# Reading a minibinder's interface with a Rieske domain

A leucine on a surface loop sits in the middle of this site, where two binder helices meet the target. That target is a Rieske domain-containing protein from Alphaproteobacteria, and the binder is a helical minibinder of 70 residues.

Target sequence: MSEHKLCSIHEIEDEDSKEFFVTRGESDQSILVVKKDGQLSVFINNCPHLGIPMNLEPDRFLDMEKNFIMCSTHGALFKIEDGECVYGPCLGKKLAPVPYEIRGEELFVPKDL

Starting binder: SEEERQALIAHLERVAAWLTRRKEEWIQEAIREYAPNDDEKRQEIRNSKKFLFWDRRRRPILAAIEALRQ

A model of the two together, with the target as the first chain:
Amino acid sequence: MSEHKLCSIHEIEDEDSKEFFVTRGESDQSILVVKKDGQLSVFINNCPHLGIPMNLEPDRFLDMEKNFIMCSTHGALFKIEDGECVYGPCLGKKLAPVPYEIRGEELFVPKDL
Amino acid sequence: SEEERQALIAHLERVAAWLTRRKEEWIQEAIREYAPNDDEKRQEIRNSKKFLFWDRRRRPILAAIEALRQ
């Protein structure tokens, strides 16, 4: 399966996040990457409440205390580890994970999600 | 309920308006940093593709409003 290099793992600092766009059919899909405690998590940038992207500012996906992924539109909070909603209108739902691979120091995801 | 639906629509309309204002704020910050005294460069900054983020984010908000009105 073809893969897309997103970035070096060092381009994302601990307790920080970034948005990337990857191909999905003939359109782009927004994804987010979070680094916490040296671990990377990758999810589809789609809040399960209304199916809208979670960030209202570039690359900003974490709550103020850097403990949760936050949907800025309605304040839903999701665990960084697995995307499970723990607060807000999305209880019982979770973020869709994106498979990824680290080769050397570079992060890869499938070219066509 | 209809009351909840209308409240959600109103909230999303405020978010869309906020995204429009944030785009302008980001443009003005860039102008202050990179082109405070250069009208030609100011226009170049305003047309930069990096500010398309705000338009791309506003579009799904508007689509959600339209869907809720149906």
């Amino acid at each position: 399966m073809s893969e897309h290099k997103l970035c070096s793992i060092h381009e994302i600092e601990d307790e920080d996040s970034k948005e990337f766009f990857v191909t999905r059919g003939e359109s782009d899909q927004s994804i987010l990457v979070v680094k916490k405690d040296g671990q990377l998590s990758v999810f589809i940038n789609n809040c399960p409440h209304l199916g809208i992207p979670m960030n209202l500012e570039p690359d900003r996906f974490l709550d103020m205390e850097k403990n949760f992924i936050m949907c800025s539109t309605h304040g839903a909070l999701f665990k960084i580890e697995d995307g499970e909603c723990v607060y807000g209108p999305c209880l019982g739902k979770k973020l869709a994970p994106v498979p990824y691979e680290i080769r050397g120091e570079e992060l890869f995801v499938p070219k066509d999600l | 309920s209809e009351e909840e639906r209308q409240a959600l629509i109103a909230h999303l309309e405020r978010v869309a308006a906020w995204l429009t204002r944030r785009k302008e704020e980001w443009i003005q910050e860039a102008i202050r940093e990179y082109a405070p005294n250069d009208d030609e460069k100011r226009q170049e900054i305003r047309n930069s593709k990096k500010f398309l983020f705000w338009d791309r984010r506003r579009r799904p908000i508007l689509a959600a409003i339209e869907a809720l009105r149906q």

The leucine is target L56, which binder V15, W18, L19 and F53 surround. Binder helix 1 also reaches target L50, T73, H74 and E57, while helix 3 follows the loop from target P53 to P58 and reaches E19 on a strand.

All structures and changes in binding described here are computed, and none has been checked by experiment. Each variant is made from the best design so far and compared with it.

## H11F/V15K/R57D

What happens when H11F and V15K in helix 1 join R57D in helix 3?

Result: The variant is predicted to bind far worse, and it has no reliable pose. Originally, binder H11 hydrogen-bonds to the backbone of target T73, V15 touches target L56, and R57 forms a salt bridge with target E19. A lost hydrogen bond, a charge beside leucine or repulsion between acids could each contribute.

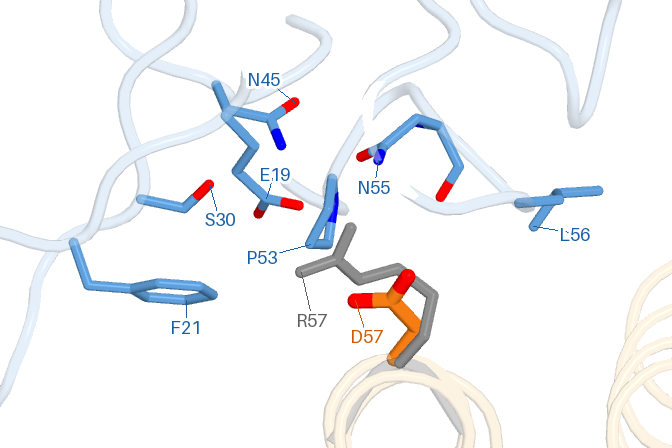
R57D laid onto the earlier design's pose, with the old side chain gray, the new one orange and target residues, including E19, P53 and N55, blue. Only one of the repeated predictions is pictured each time, with dashes for its possible hydrogen bonds; the discussion ignores those that don't recur across predictions.

## R57M

How does the single mutation R57M fare?

Result: It comes out far behind in the prediction. Besides pairing with target E19, the arginine rests against P53 and hydrogen-bonds to both the backbone and side chain of N55. Methionine is long but lacks the charge and hydrogen-bond donors, which probably explains why the binder cannot be placed with confidence.

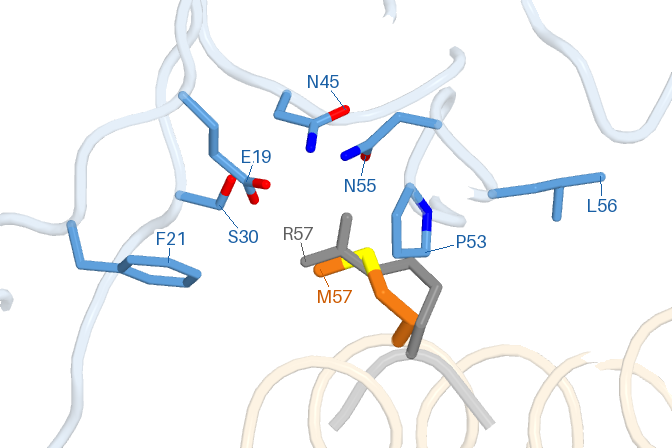
R57M with target E19, P53 and N55.

## L8E

What does L8E, an acid early in helix 1, do?

Result: The mutation is computed to be highly favorable, and it is carried forward. Binder L8 lies against target L50 and H74, whereas E8 hydrogen-bonds to H74. A polar partner for the histidine ring appears to be worth more here than the leucine's nonpolar contact.

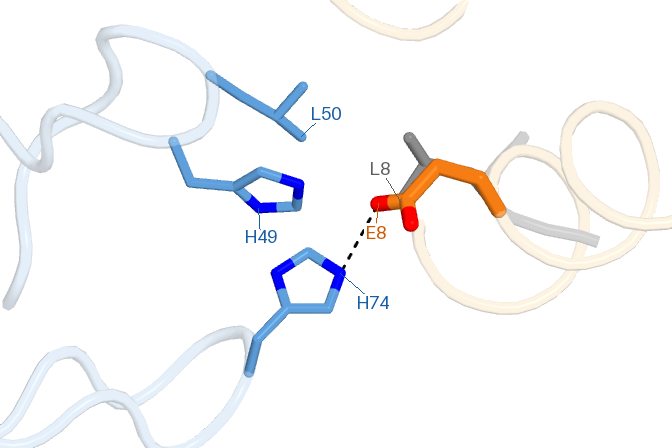
L8E with target H49, L50 and H74.

## F53H

Does F53H, a smaller and more polar ring in helix 3, help or hurt?

Result: It is expected to help, so H53 joins E8 in the best design so far. Binder F53 lies along target N55 through P58. Histidine keeps the contact with E57 and P58 and adds a hydrogen bond to the L56 backbone, a plausible source of the gain.

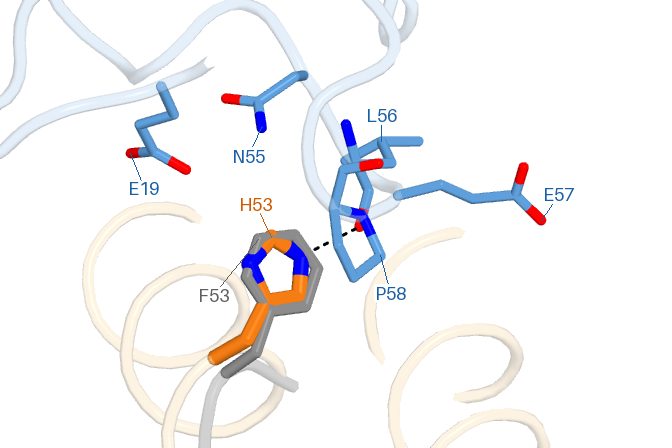
F53H with target N55, L56, E57 and P58.

## W18I

What follows from W18I in the middle of helix 1?

Result: This variant is a poorer predicted binder. The broad ring of binder W18 covers target L56 and E57, while isoleucine makes no lasting contact with the target. It is still hydrophobic, but seems too short to reach the loop.

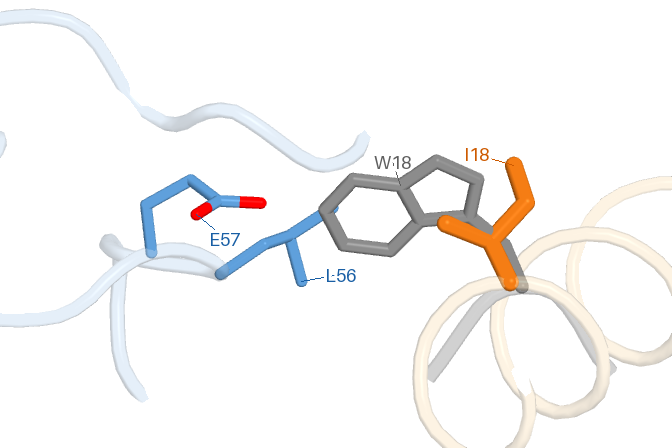
W18I with target L56 and E57.

## P60I

How does P60I, replacing a proline in helix 3, compare?

Result: It comes out behind in the prediction, and P60 stays. Both side chains touch target I52 and P53, so the local contacts do not explain the difference. Elsewhere, binder R56 loses its contact with target F21, which may reflect a shift in the helix.

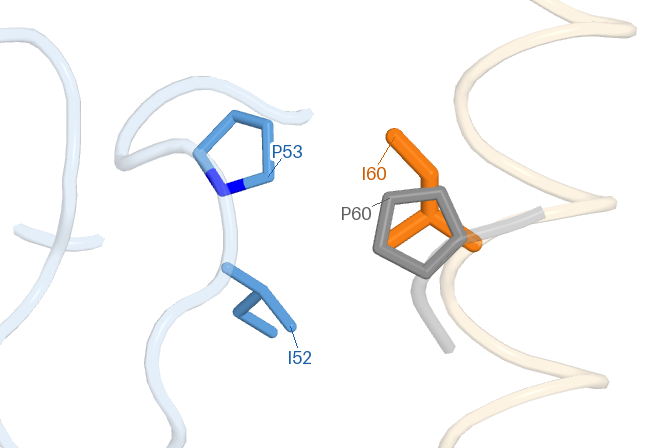
P60I with target I52 and P53.

## R57Y

What is the effect of an aromatic side chain, R57Y?

Result: The variant is predicted to bind much worse. Tyrosine hydrogen-bonds to target E19 and N55 and spreads along the loop, but the salt bridge and the bond to the N55 backbone are gone. Binder H53 also loses its hold on target L56 and E57, and binder W26 leaves P58. New contacts, including binder E8 against target L50, apparently cannot repay these losses.

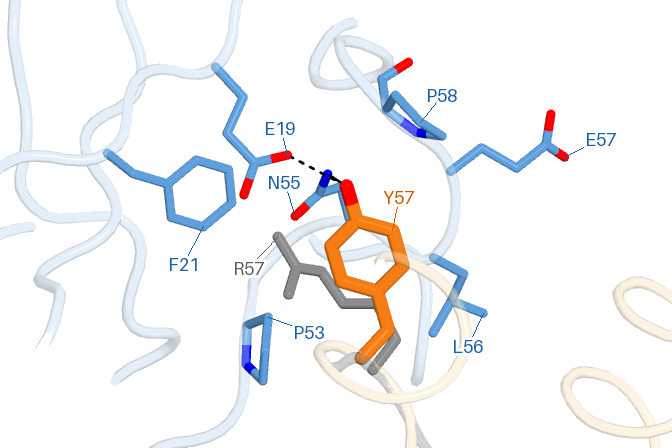
R57Y with target E19, N55, L56, E57 and P58.

## A67R

What does A67R do near the end of helix 3?

Result: Predicted binding is about the same, and A67 is retained. The alanine has no steady contact with the target, while arginine reaches the backbone of target L50 with a hydrogen bond. The cost of fixing a flexible, well-hydrated side chain in place may cancel that benefit.

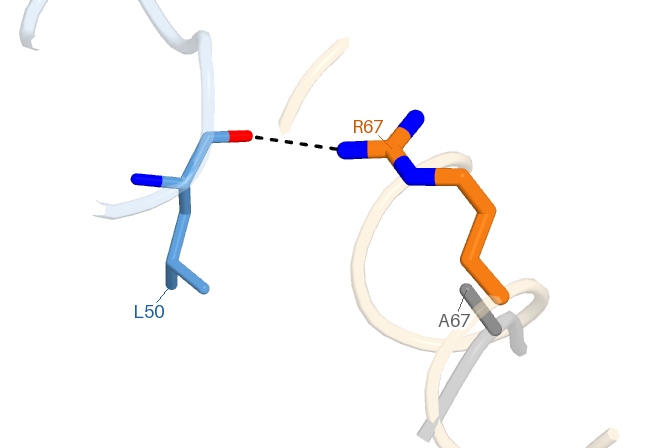
A67R with target L50.

## L19D

How does the design respond to L19D in helix 1?

Result: The mutation is expected to hurt badly, and no dependable model of the complex emerges. Binder L19 sits against target L56, leucine to leucine. Aspartate would remove that hydrophobic contact and put a charge against a side chain that cannot compensate for it.

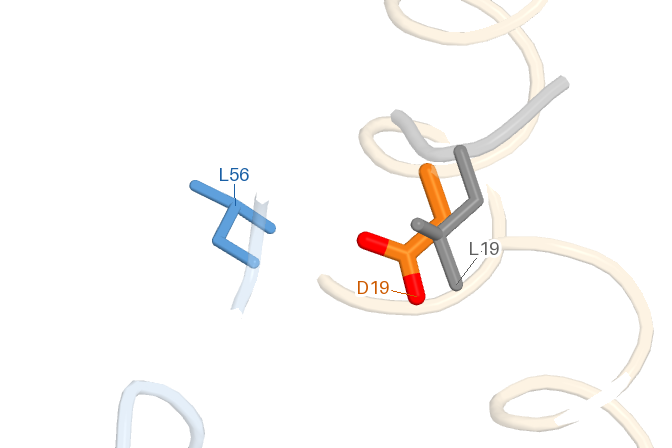
L19D with target L56.

## H11S

What happens with H11S, a swap of one polar side chain for another?

Result: It is computed to be strongly unfavorable. Binder H11 hydrogen-bonds to the target T73 backbone and leans on H74, and serine maintains neither contact. Polarity alone seems insufficient without the reach and flat surface of the ring.

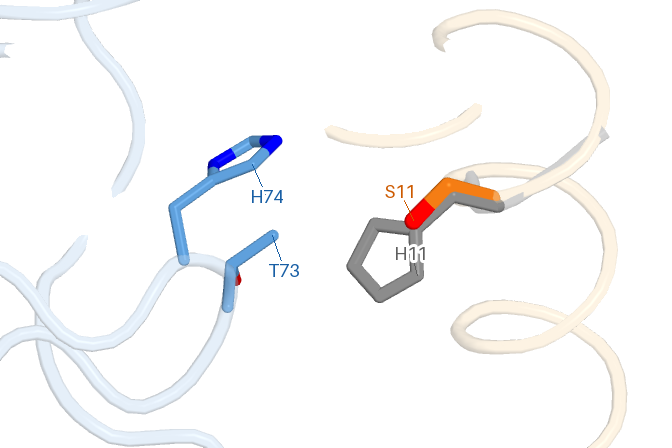
H11S with target T73 and H74.

## W26L/H53T/R57Y

How do W26L, H53T and R57Y fare together?

Result: They come out far behind in the prediction, with no convincing bound arrangement. The mutations replace binder W26 and H53, which both touch target P58, along with the arginine that pairs with target E19. R57Y is already very unfavorable alone and could suffice, so the roles of the other two remain unclear.

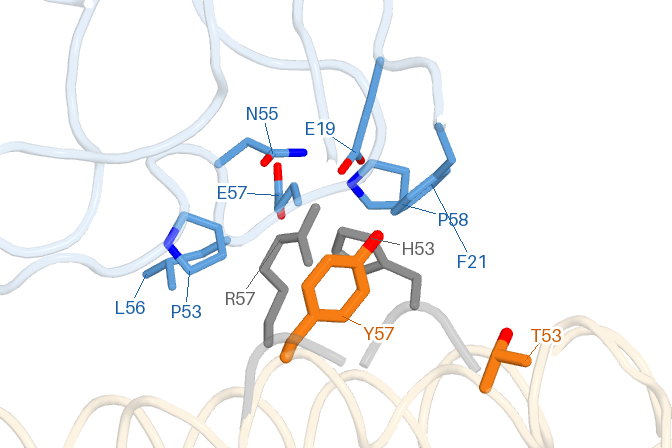
R57Y and H53T laid onto the earlier design's pose, with target E19, N55, L56 and P58.

## W26R

What does W26R, a positive charge late in helix 1, change?

Result: The prediction is essentially level, so the mutation is not adopted. Binder W26 rests on target P58, whereas R26 forms a salt bridge with target E57. One interaction seems to be traded for another of similar value.

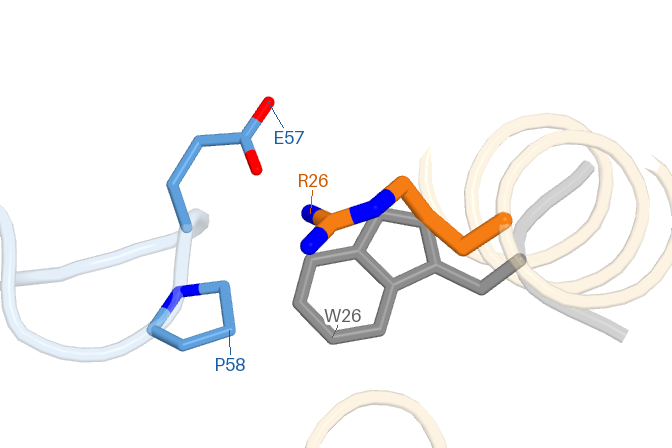
W26R with target E57 and P58.

## W26R/H53F/P60I

What happens when W26R and P60I are combined with H53F?

Result: The variant is predicted to bind better and becomes the best design so far, with E8 retained. Binder R26 now has no steady target contact. F53 gives up the histidine's hydrogen bond and lies along target N55 through P58, and I60 touches target I52 and P53 as proline does.

Nearby, binder W54 gains a hydrogen bond to the target L56 backbone, and binder R22 settles against E57. Binder V15 loses contact with L56, and W18 and W54 with E57.

Separately, W26R is neutral and P60I unfavorable, while H53F undoes an earlier gain. The mutations therefore seem to depend on one another, perhaps through a small repositioning of the helices, and none can take the credit alone.

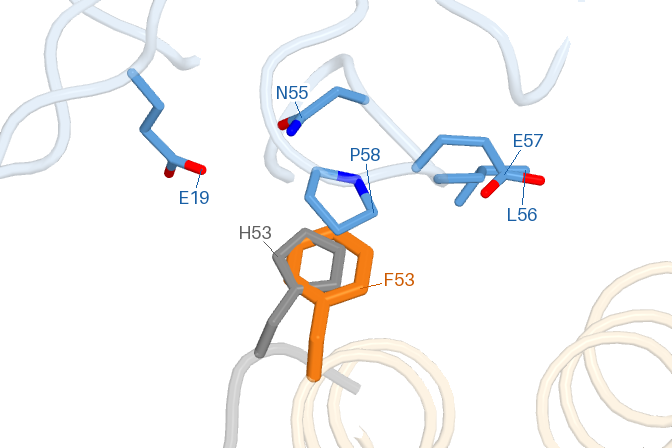
H53F with target N55, L56, E57 and P58.

## L12E

What does L12E, another acid in helix 1, do?

Result: It is expected to hurt greatly, and the binder's placement becomes uncertain. Binder L12 makes a hydrophobic contact with target L50. The same substitution is favorable one turn away, where E8 finds target H74, but here the charge probably faces leucine without a polar partner.

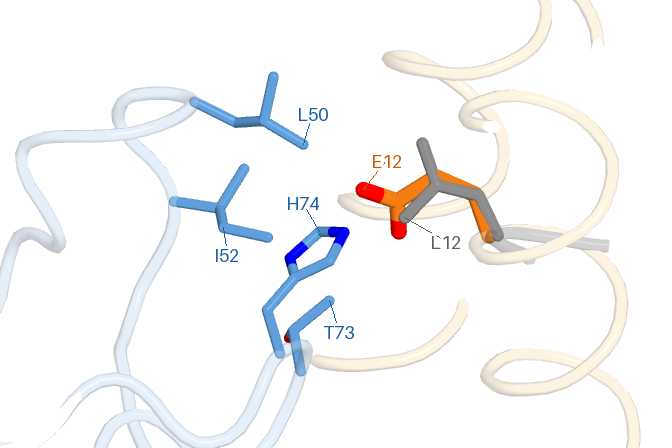
L12E laid onto the earlier design's pose, with target L50, I52, T73 and H74.

## L12N/R22E/R57Q

How does the combination of L12N, R22E and R57Q compare?

Result: This is a far poorer predicted binder, without a trustworthy pose. L12N puts a polar group by target L50, R22E turns the salt-bridge partner of target E57 into a like charge, and R57Q removes the charge facing target E19. Any of these could be responsible.

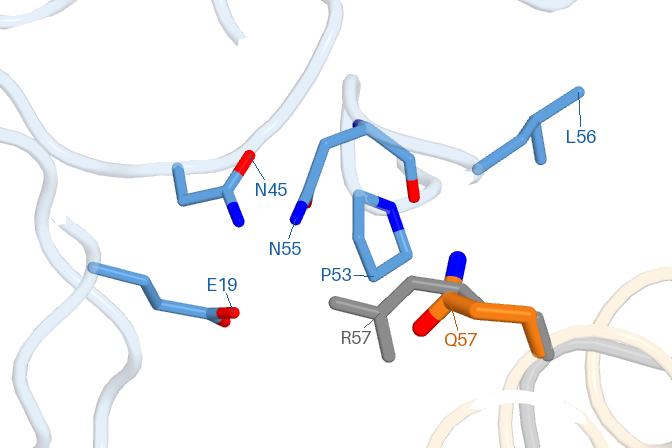
R57Q laid onto the earlier design's pose, with target E19, P53 and N55.

## E8R

What comes of reversing a charge with E8R?

Result: The reversal is computed to be very unfavorable. Binder E8 touches and hydrogen-bonds to target H74, while arginine only grazes target H49. Binder V15 regains contact with target L56, apparently too little to offset the loss. Taken with L8E, this suggests that H74 favors a hydrogen-bond acceptor here.

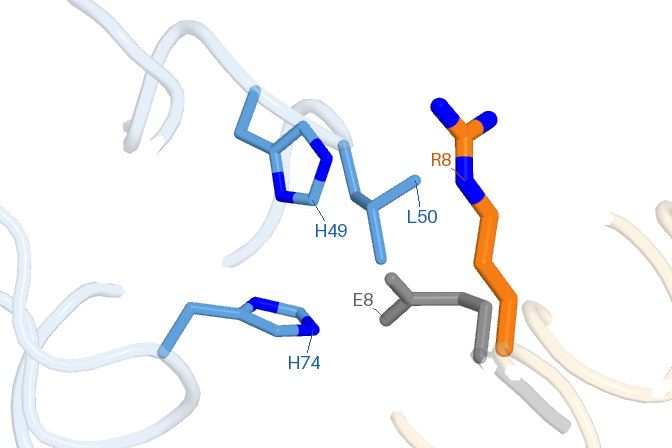
E8R with target H49, L50 and H74.

## R22P/R57K/I60V

What do R22P, R57K and I60V do together?

Result: The variant falls far behind in the prediction and has no well-defined pose. Proline removes the side chain that pairs with target E57 and may distort helix 1. Lysine keeps a charge for target E19 but lacks arginine's branched hydrogen-bonding group, and valine offers target I52 and P53 less surface. Their contributions cannot be separated.

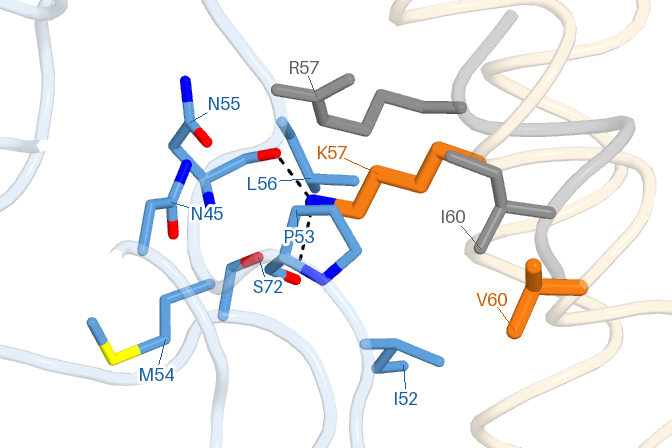
R57K and I60V with target I52, P53 and N55.

## The final design: L8E/W26R/P60I

The best design overall comes from the W26R/H53F/P60I variant. With F53 restored, it differs from the start by L8E/W26R/P60I. It is predicted to bind far better than the start, and its interface is modelled with confidence.

Final binder: SEEERQAEIAHLERVAAWLTRRKEERIQEAIREYAPNDDEKRQEIRNSKKFLFWDRRRRIILAAIEALRQ

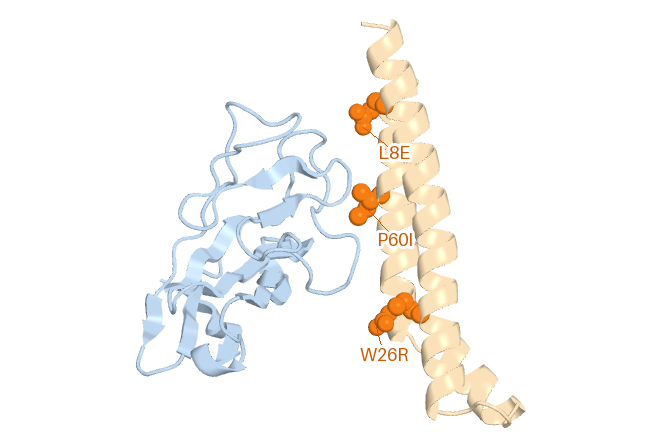
The final complex, with the target pale blue, the binder pale orange and the side chains that differ from the start as orange spheres.

## What this target wants from a binder

On helix 1, the predictions favor polar partners for target T73 and H74: glutamate at binder position 8 and histidine at 11. They then favor hydrophobic cover for the target's leucines, with binder L12 on L50 and binder W18 and L19 on L56. Binder R22 pairs with target E57, although no variant tests it alone.

On helix 3, they favor arginine at 57, which links target E19 to N55. Every variant that replaces it comes out far behind. Rings at binder positions 53 and 54 line the loop from target L56 to P58, and in the leading designs one of them hydrogen-bonds to the L56 backbone. Positions 26, 53 and 60 are best judged as a set, with arginine, phenylalanine and isoleucine the preferred combination among those tried.

The predictions argue against acids at binder positions 12 and 19, smaller side chains at 11 and 18, and arginine at 8. An added hydrogen bond at the edge of the site, as at position 67, brings no clear predicted gain.